Side-chain replacements in a nanobody modelled against an oyster START domain-containing protein

A methionine in a loop of the target lay among framework and CDR3 side chains of the starting nanobody. The target was a START domain-containing protein from Crassostrea gigas. All structures and effects on binding described here were computed, not measured.

Target sequence: MICFFFWFQPDLRINRACTASAMLGLISPRDFVDLILVRETDECFSTNAISIEYPECPEVKDHVRGWNWSCGMICVKYPDDPNKCKLVSLIQPDIKGMLPKNVVESAIPGSMVEFFTKLEEALKKDGKISS

Starting nanobody sequence: QVQLVESGGGSVQAGGSLRLSCAASGYTSSINMYGWFRQAPGKEREGVAALSTSGGSTYYADSVKGRFTVSLDNAKNTVYLQMNSLKPEDTALYYCAALKIYYGGYSLSGFEDYWGQGTQVTVSA

The predicted pose of the binder on its target:
């Protein structure tokens, strides 16, 4: 995924993320232009995002511009165990284009389970978590 | 990692029927759509039929509506294309394809497609 960053402050940026095409070009690549706020409080650490229109990152001809409604990942701290957290995802994408909405929406639960499974495996491999 | 293997191609007279099979193996539970594509000599590959794995919705090119039927046997992980009332213009190499939609932590991560090797269908006048 190709990324473009515009950095306002240490915790605030604009990000362009891209996907590749599929099905011999019948499924167009997507891009998303998101405003991203990173925040830490006593209770959580979170990445908070929403798509925006940004004049310096206009739509490009070969991509379908998607739209993320309010979304992010939240690491909720356990007050009685600093070595544990609860990781929560909020996902509200509109990937636009010609794919049937029922197919796009039905893919979310299974894909999110796979995402967290792979994340857990990667963290164990890197020695970041034990179980 | 999904593998697709087509079978059932062959030669038939115009007006005849054939049934193509596409055996899917590997991590097939993640597949969101299956499709049949074809490529006639000297032409670009075109979509023929597609099937959603959630809810079983089907989609057809106008040139095959009413003559072709796509179906899925979940127990065998096998996609079928029943081709009736075949015409010489249906002569092509037929490919099975599968689509997977990936999401990341909060957004779309991408698409992945898988293709079979193709099976030849030849329709004589």
């Amino acid at each position: 995924m190709i990324c473009f960053f515009f950095w306002f402050q240490p915790d605030l940026r604009i990000n362009r993320a891209c996907t590749a095409s599929a099905m011999l070009g019948l499924i167009s690549p997507r891009d998303f232009v998101d405003l991203i706020l990173v925040r830490e409080t006593d209770e959580c650490f979170s990445t908070n995002a929403i798509s925006i229109e940004y004049p310096e990152c206009p739509e490009v001809k070969d991509h379908v511009r998607g739209w993320n409604w309010s979304c992010g990942m939240i690491c909720v701290k356990y007050p009685d165990d600093p070595n544990k957290c609860k990781l929560v995802s909020l996902i509200q994408p509109d990937i636009k284009g010609m794919l049937p909405k029922n197919v796009v929406e039905s893919a979310i639960p299974g894909s999110m389970v796979e995402f967290f499974t792979k994340l857990e495996e990667a963290l164990k491999k890197d020695g970041k978590i034990s179980s | 990692q999904v593998q697709l293997v087509e079978s059932g191609g062959g030669s038939v007279q115009a007006g005849g029927s054939l049934r193509l099979s596409c055996a899917a193996s590997g991590y097939t539970s993640s597949i969101n759509m299956y499709g049949w594509f074809r490529q006639a000599p000297g032409k670009e590959r075109e979509g023929v039929a597609a099937l959603s794995t959630s809810g079983g919705s089907t989609y057809y090119a106008d040139s095959v509506k009413g003559r072709f039927t796509v179906s899925l046997d979940n127990a065998k992980n096998t996609v079928y294309l029943q081709m009736n009332s075949l015409k010489p213009e249906d002569t092509a190499l037929y490919y099975c394809a599968a689509l997977k939609i990936y999401y990341g932590g909060y957004s779309l991560s991408g698409f992945e497609d898988y293709w079979g090797q193709g099976t030849q269908v030849t329709v004589s006048a």

Numbering ran sequentially along each chain, not by an antibody scheme. The methionine, target M23, touched binder F37, A97, L99, D113 and W115. Each trial was built on, and compared with, the best design so far, called the incumbent.

In trial 1, Y103E/L108I made the modelled interaction much weaker. Binder Y103 had rested against target I91, P93, A107, I108 and S111, and binder L108 against target T19, R30, F32 and I95. The variant could not be placed reliably. A carboxylate in the tyrosine's largely nonpolar surroundings was a plausible cause, although the replacements were not separated.

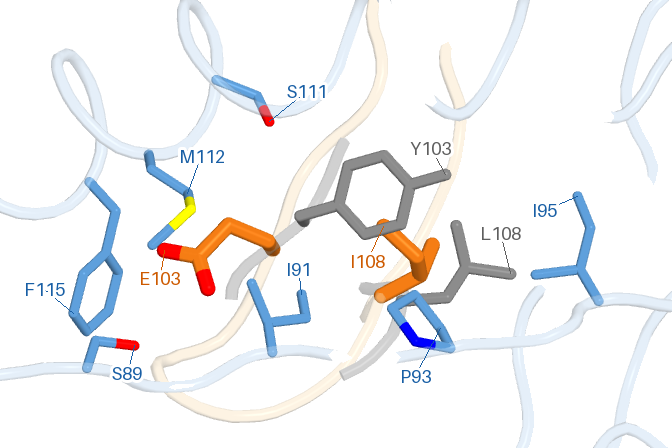
Y103E/L108I near target I91, P93, I95 and S111, with old side chains gray, new ones orange and target residues blue. Only one of the repeated predictions is pictured each time, with dashes for its possible hydrogen bonds; some don't hold up in repeat predictions, and the text doesn't count them.

Trial 2, I101F/F111T, was predicted to destabilize the complex greatly. Binder F101 reached beyond target A107 to I95, V104 and I108. Binder F111 had touched target A22, I27, R30, I95 and L99, whereas threonine kept only R30, hydrogen bonding to its backbone. The nanobody shifted, and its F37 and A97 left target M23. The new packing apparently could not offset these losses.

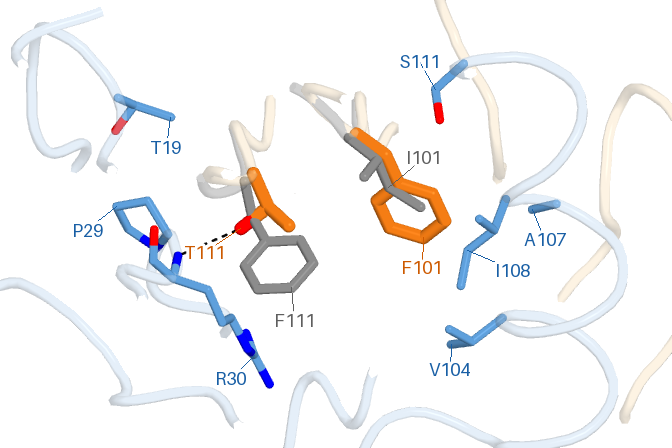
I101F/F111T near target R30, V104, A107 and I108, with the old binder overlaid on the new pose.

With F111Y in trial 3, the modelled interaction became weaker. The tyrosine retained target A22 and I27 but lost R30, I95 and L99, suggesting that the added hydroxyl fitted poorly in this mostly hydrophobic patch.

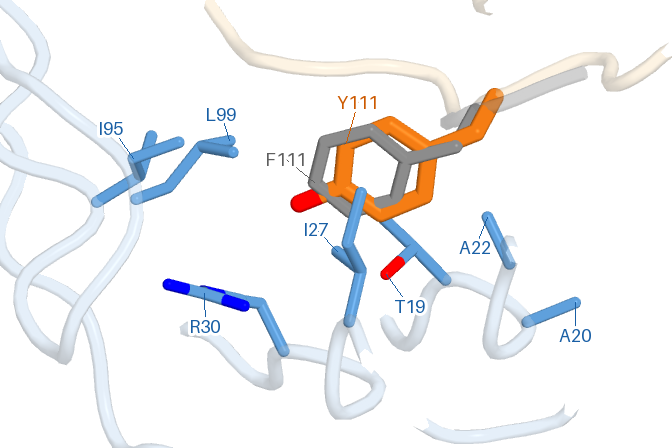
F111Y among target A22, I27, R30, I95 and L99.

F111I, in trial 4, weakened the modelled interaction sharply. Isoleucine reached only target A22, and binder L108 lost target R30. Hydrophobicity alone seemed insufficient without the reach and flat shape of the ring.

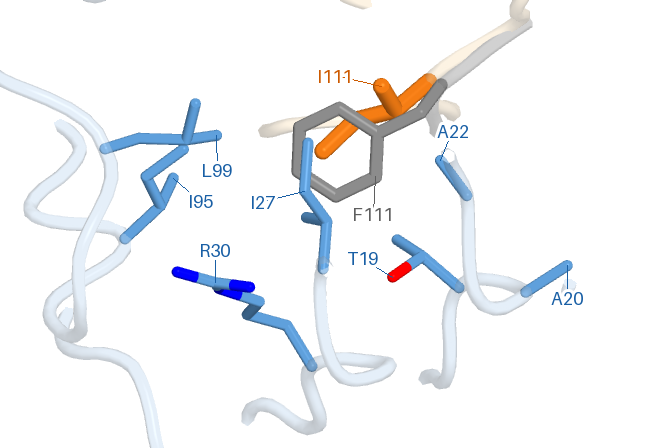
F111I among target A22, I27, R30, I95 and L99.

Trial 5 introduced D113E, which was predicted to destabilize the complex. Both acids lay against target A22 and M23 and hydrogen bonded to the M23 backbone, so the contacts did not explain the difference.

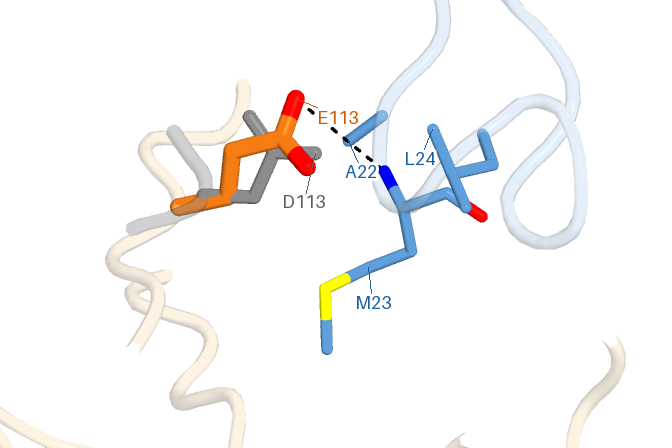
D113E beside target A22, M23 and L24.

In trial 6, G105L/Y106D gave a weaker modelled interaction. Binder L105 kept the backbone hydrogen bond to target S89 and added contact with M73. Binder D106 held target C71 but lacked the tyrosine's contacts with A49 and G72. Either the lost ring or the loss of glycine's backbone freedom could have been responsible.

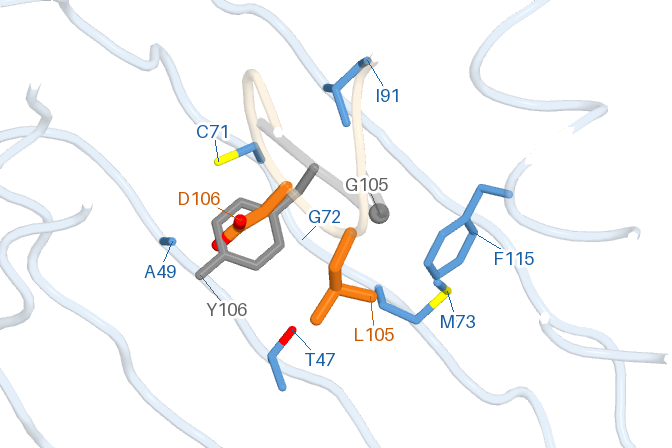
G105L/Y106D near target A49, C71, G72 and M73.

A97P/F111W, trial 7, was predicted to destabilize the complex. Proline preserved the contact with target M23. Tryptophan gained packing and a backbone hydrogen bond at target A20 but lost I95, while binder L108 lost target R30. The larger ring may have disturbed its neighbours, or proline may have strained the binder's backbone.

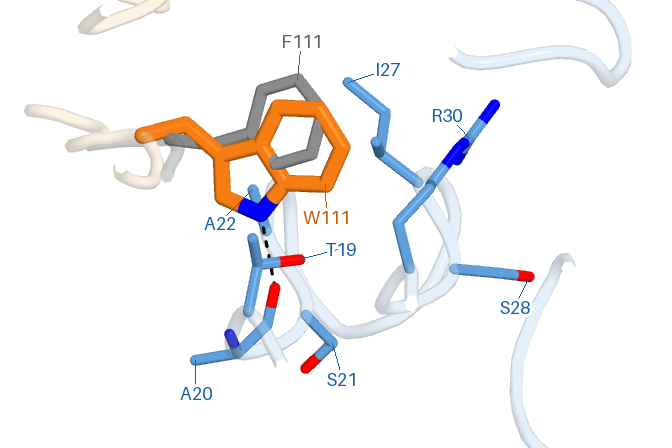
F111W near target A20, A22, I27 and R30.

With Y102L in trial 8, the modelled interaction became stronger, and this variant became the incumbent. Tyrosine and leucine each only grazed target S111, leaving the gain unexplained by contacts.

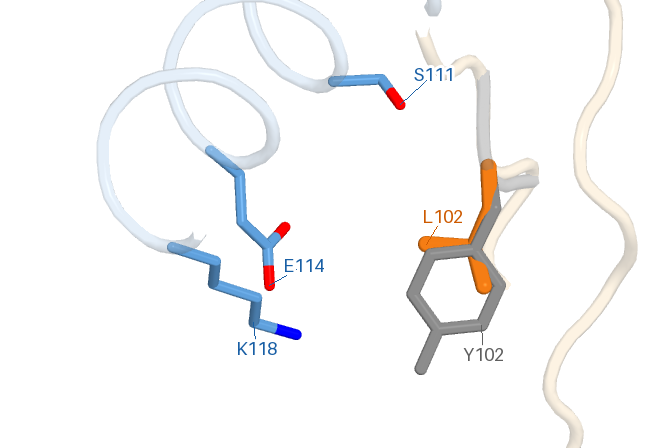
Y102L near target S111, E114 and K118.

Trial 9, T53R/K100T, weakened the modelled interaction. Neither residue at binder position 53 held a steady contact, while T100 gave up the salt bridge to target E114. Binder Y27 gained a hydrogen bond to that glutamate, but binder S54 and A97 lost target S106 and M23, respectively. The missing charge pair was a likely contributor.

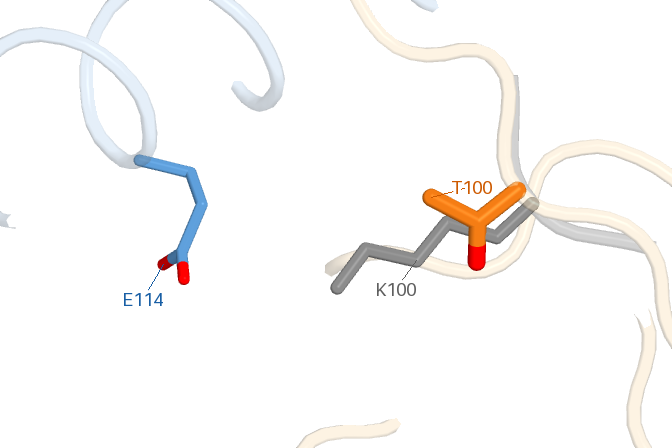
K100T beside target E114.

In trial 10, S54H/A98Y was predicted to destabilize the complex. Histidine exchanged the serine's hydrogen bond to target S106 for simple packing, and binder position 98 remained at the fringe of target M23. The cost might have come from the lost bond or from tyrosine's bulk within the nanobody.

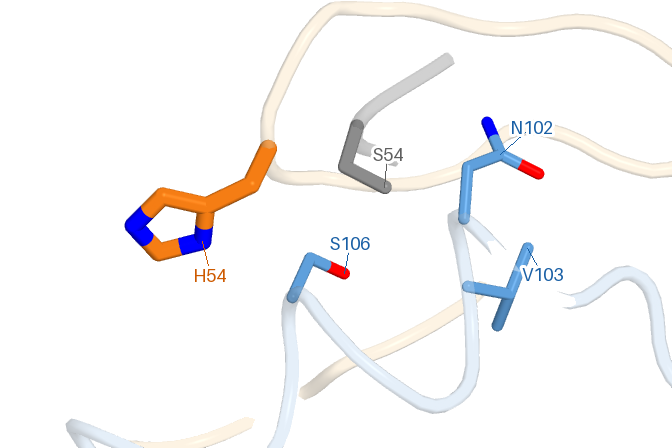
S54H near target N102, V103 and S106.

L99V, in trial 11, left the modelled interaction much weaker. Binder L99 had spanned target M23 and I27, whereas valine reached only M23. The shorter, beta-branched side chain probably filled the space against this hydrophobic loop less well.

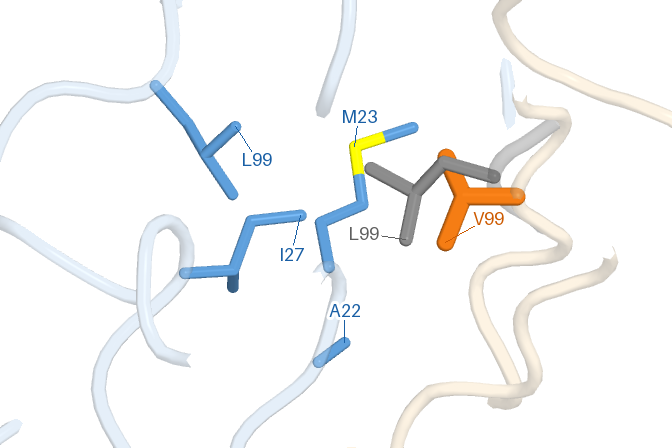
Binder L99V near target A22, M23, I27 and L99.

Trial 12 paired K100G/G105E and was predicted to destabilize the complex. The salt bridge to target E114 disappeared. Binder E105, like leucine earlier, touched target M73 and kept the backbone bond to S89. Both positions had already been changed in weaker variants, so either could have contributed.

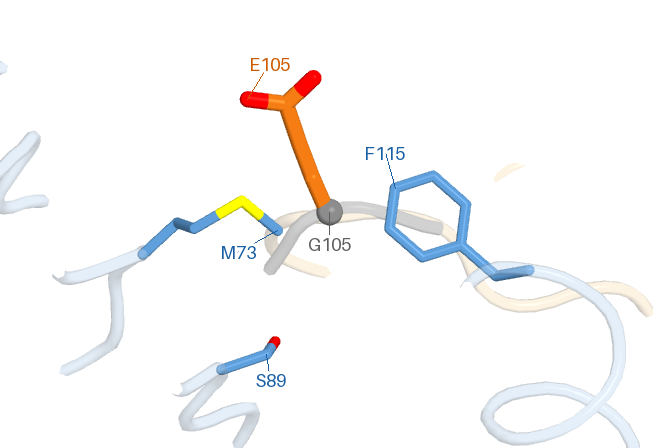
G105E near target M73, S89 and F115.

In trial 13, T53R/L108P was predicted to stabilize the complex, and both replacements joined Y102L in the incumbent. Proline kept target F32 and I95, gave up T19 and R30, and gained P93, while arginine only brushed target V103 and A107. Binder Y27 and S30 gained contacts on the target helix around G110, although binder M33, S54 and L99 lost target V103, S106 and I27, respectively. Proline may have stiffened CDR3 in a suitable shape, but its share was not isolated.

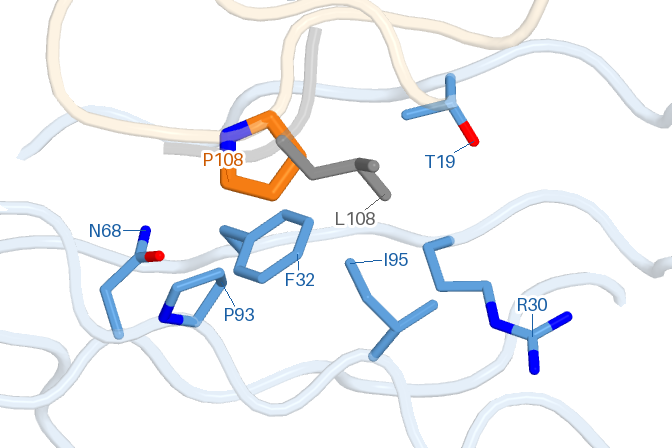
L108P among target T19, R30, F32, P93 and I95.

S30K/G110L, trial 14, made the modelled interaction far weaker. Binder S30 had sat against target G110 and S111 and hydrogen bonded to E114, and binder G110 had lightly touched target T19. No dependable arrangement emerged for the variant. One or both positions probably lacked room for a long side chain.

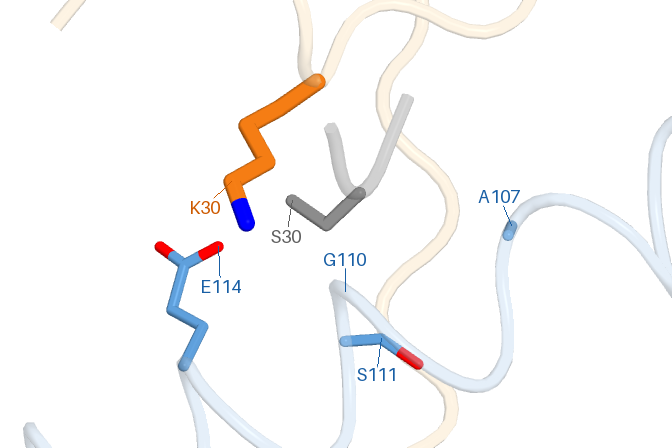
S30K near target A107, G110, S111 and E114.

Trial 15 tested binder G110Y alone, which was predicted to destabilize the complex severely. Tyrosine scarcely reached target M1. Despite some gains elsewhere, binder Y27 and S30 lost contacts with target G110, and Y27 its packing against target E114. Glycine therefore seemed to matter indirectly, perhaps by permitting a CDR3 shape that seated CDR1 on the helix.

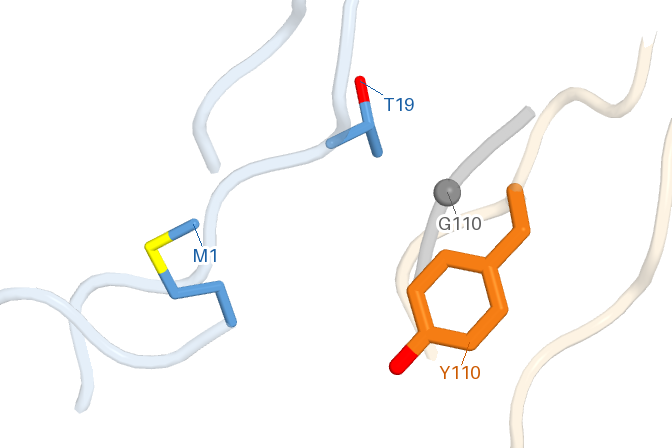
Binder G110Y near target M1 and T19.

After R53T/K100T in trial 16, the modelled interaction was weaker. Binder position 53 stayed in marginal contact, but target E114 lost both its salt bridge with binder K100 and its hydrogen bond with binder S30. K100T had now fared worse with either arginine or threonine at position 53, which pointed to the lysine without isolating it.

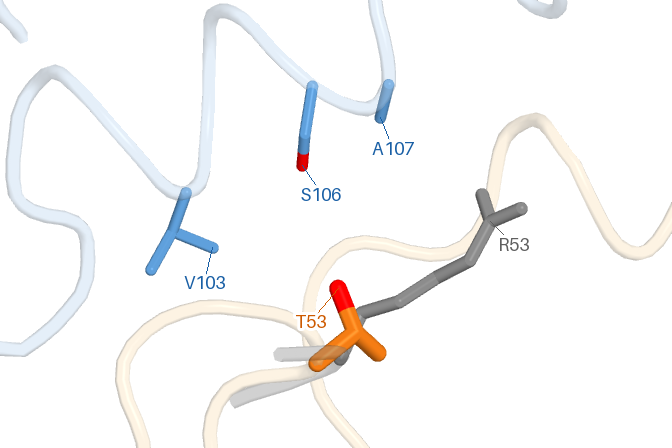
R53T near target V103, S106 and A107.

In trial 17, S57I/Y106D strengthened the modelled interaction, and both replacements were kept. Isoleucine lost the serine's contact with target P100, and aspartate retained target C71 and G72 while releasing T47 and A49. Binder R53, however, now lay against target V103 and A107 and hydrogen bonded to S106, so the gain may have been indirect. The result also cast suspicion on G105L in trial 6, although the backgrounds differed.

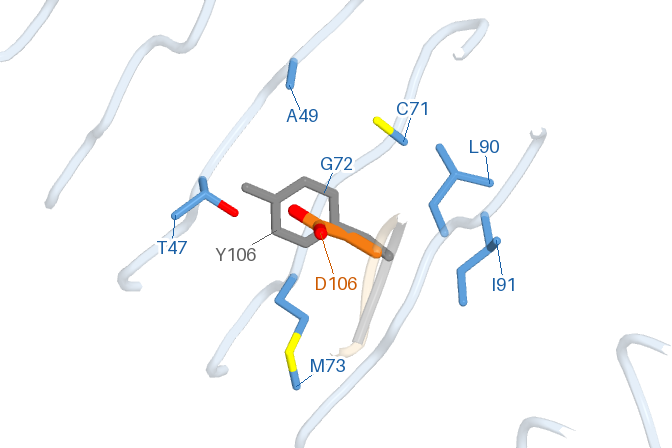
Y106D near target T47, A49, C71 and G72.

The best design overall carried T53R/S57I/Y102L/Y106D/L108P. Its interface was predicted with confidence, and its modelled interaction was much stronger than that of the starting nanobody.

Final nanobody sequence: QVQLVESGGGSVQAGGSLRLSCAASGYTSSINMYGWFRQAPGKEREGVAALSRSGGITYYADSVKGRFTVSLDNAKNTVYLQMNSLKPEDTALYYCAALKILYGGDSPSGFEDYWGQGTQVTVSA

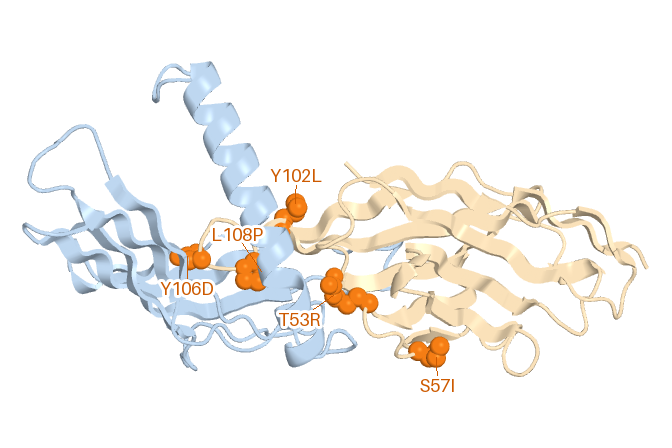
The whole final complex, with the target pale blue, the binder pale orange and side chains differing from the start as orange spheres.

The predictions favored hydrophobic cover for the target loop around M23, supplied by binder F37, A97, L99, F111 and W115. Single replacements supported phenylalanine over tyrosine or isoleucine at binder position 111, leucine over valine at 99, aspartate over glutamate at 113, glycine over tyrosine at 110, and leucine over tyrosine at 102.

Less certainly, paired replacements favored binder Y103 against target I91 and P93, a lysine at binder position 100 and a small hydrogen-bonding residue at 30 facing target E114, and glycine at binder position 105. Binder R53 with P108, and I57 with D106, were favored as pairs. The changes to avoid, according to the predictions, were shortening the binder's hydrophobic side chains at 99 and 111, placing a charge at 103, removing the charge at 100, and adding bulk at 110.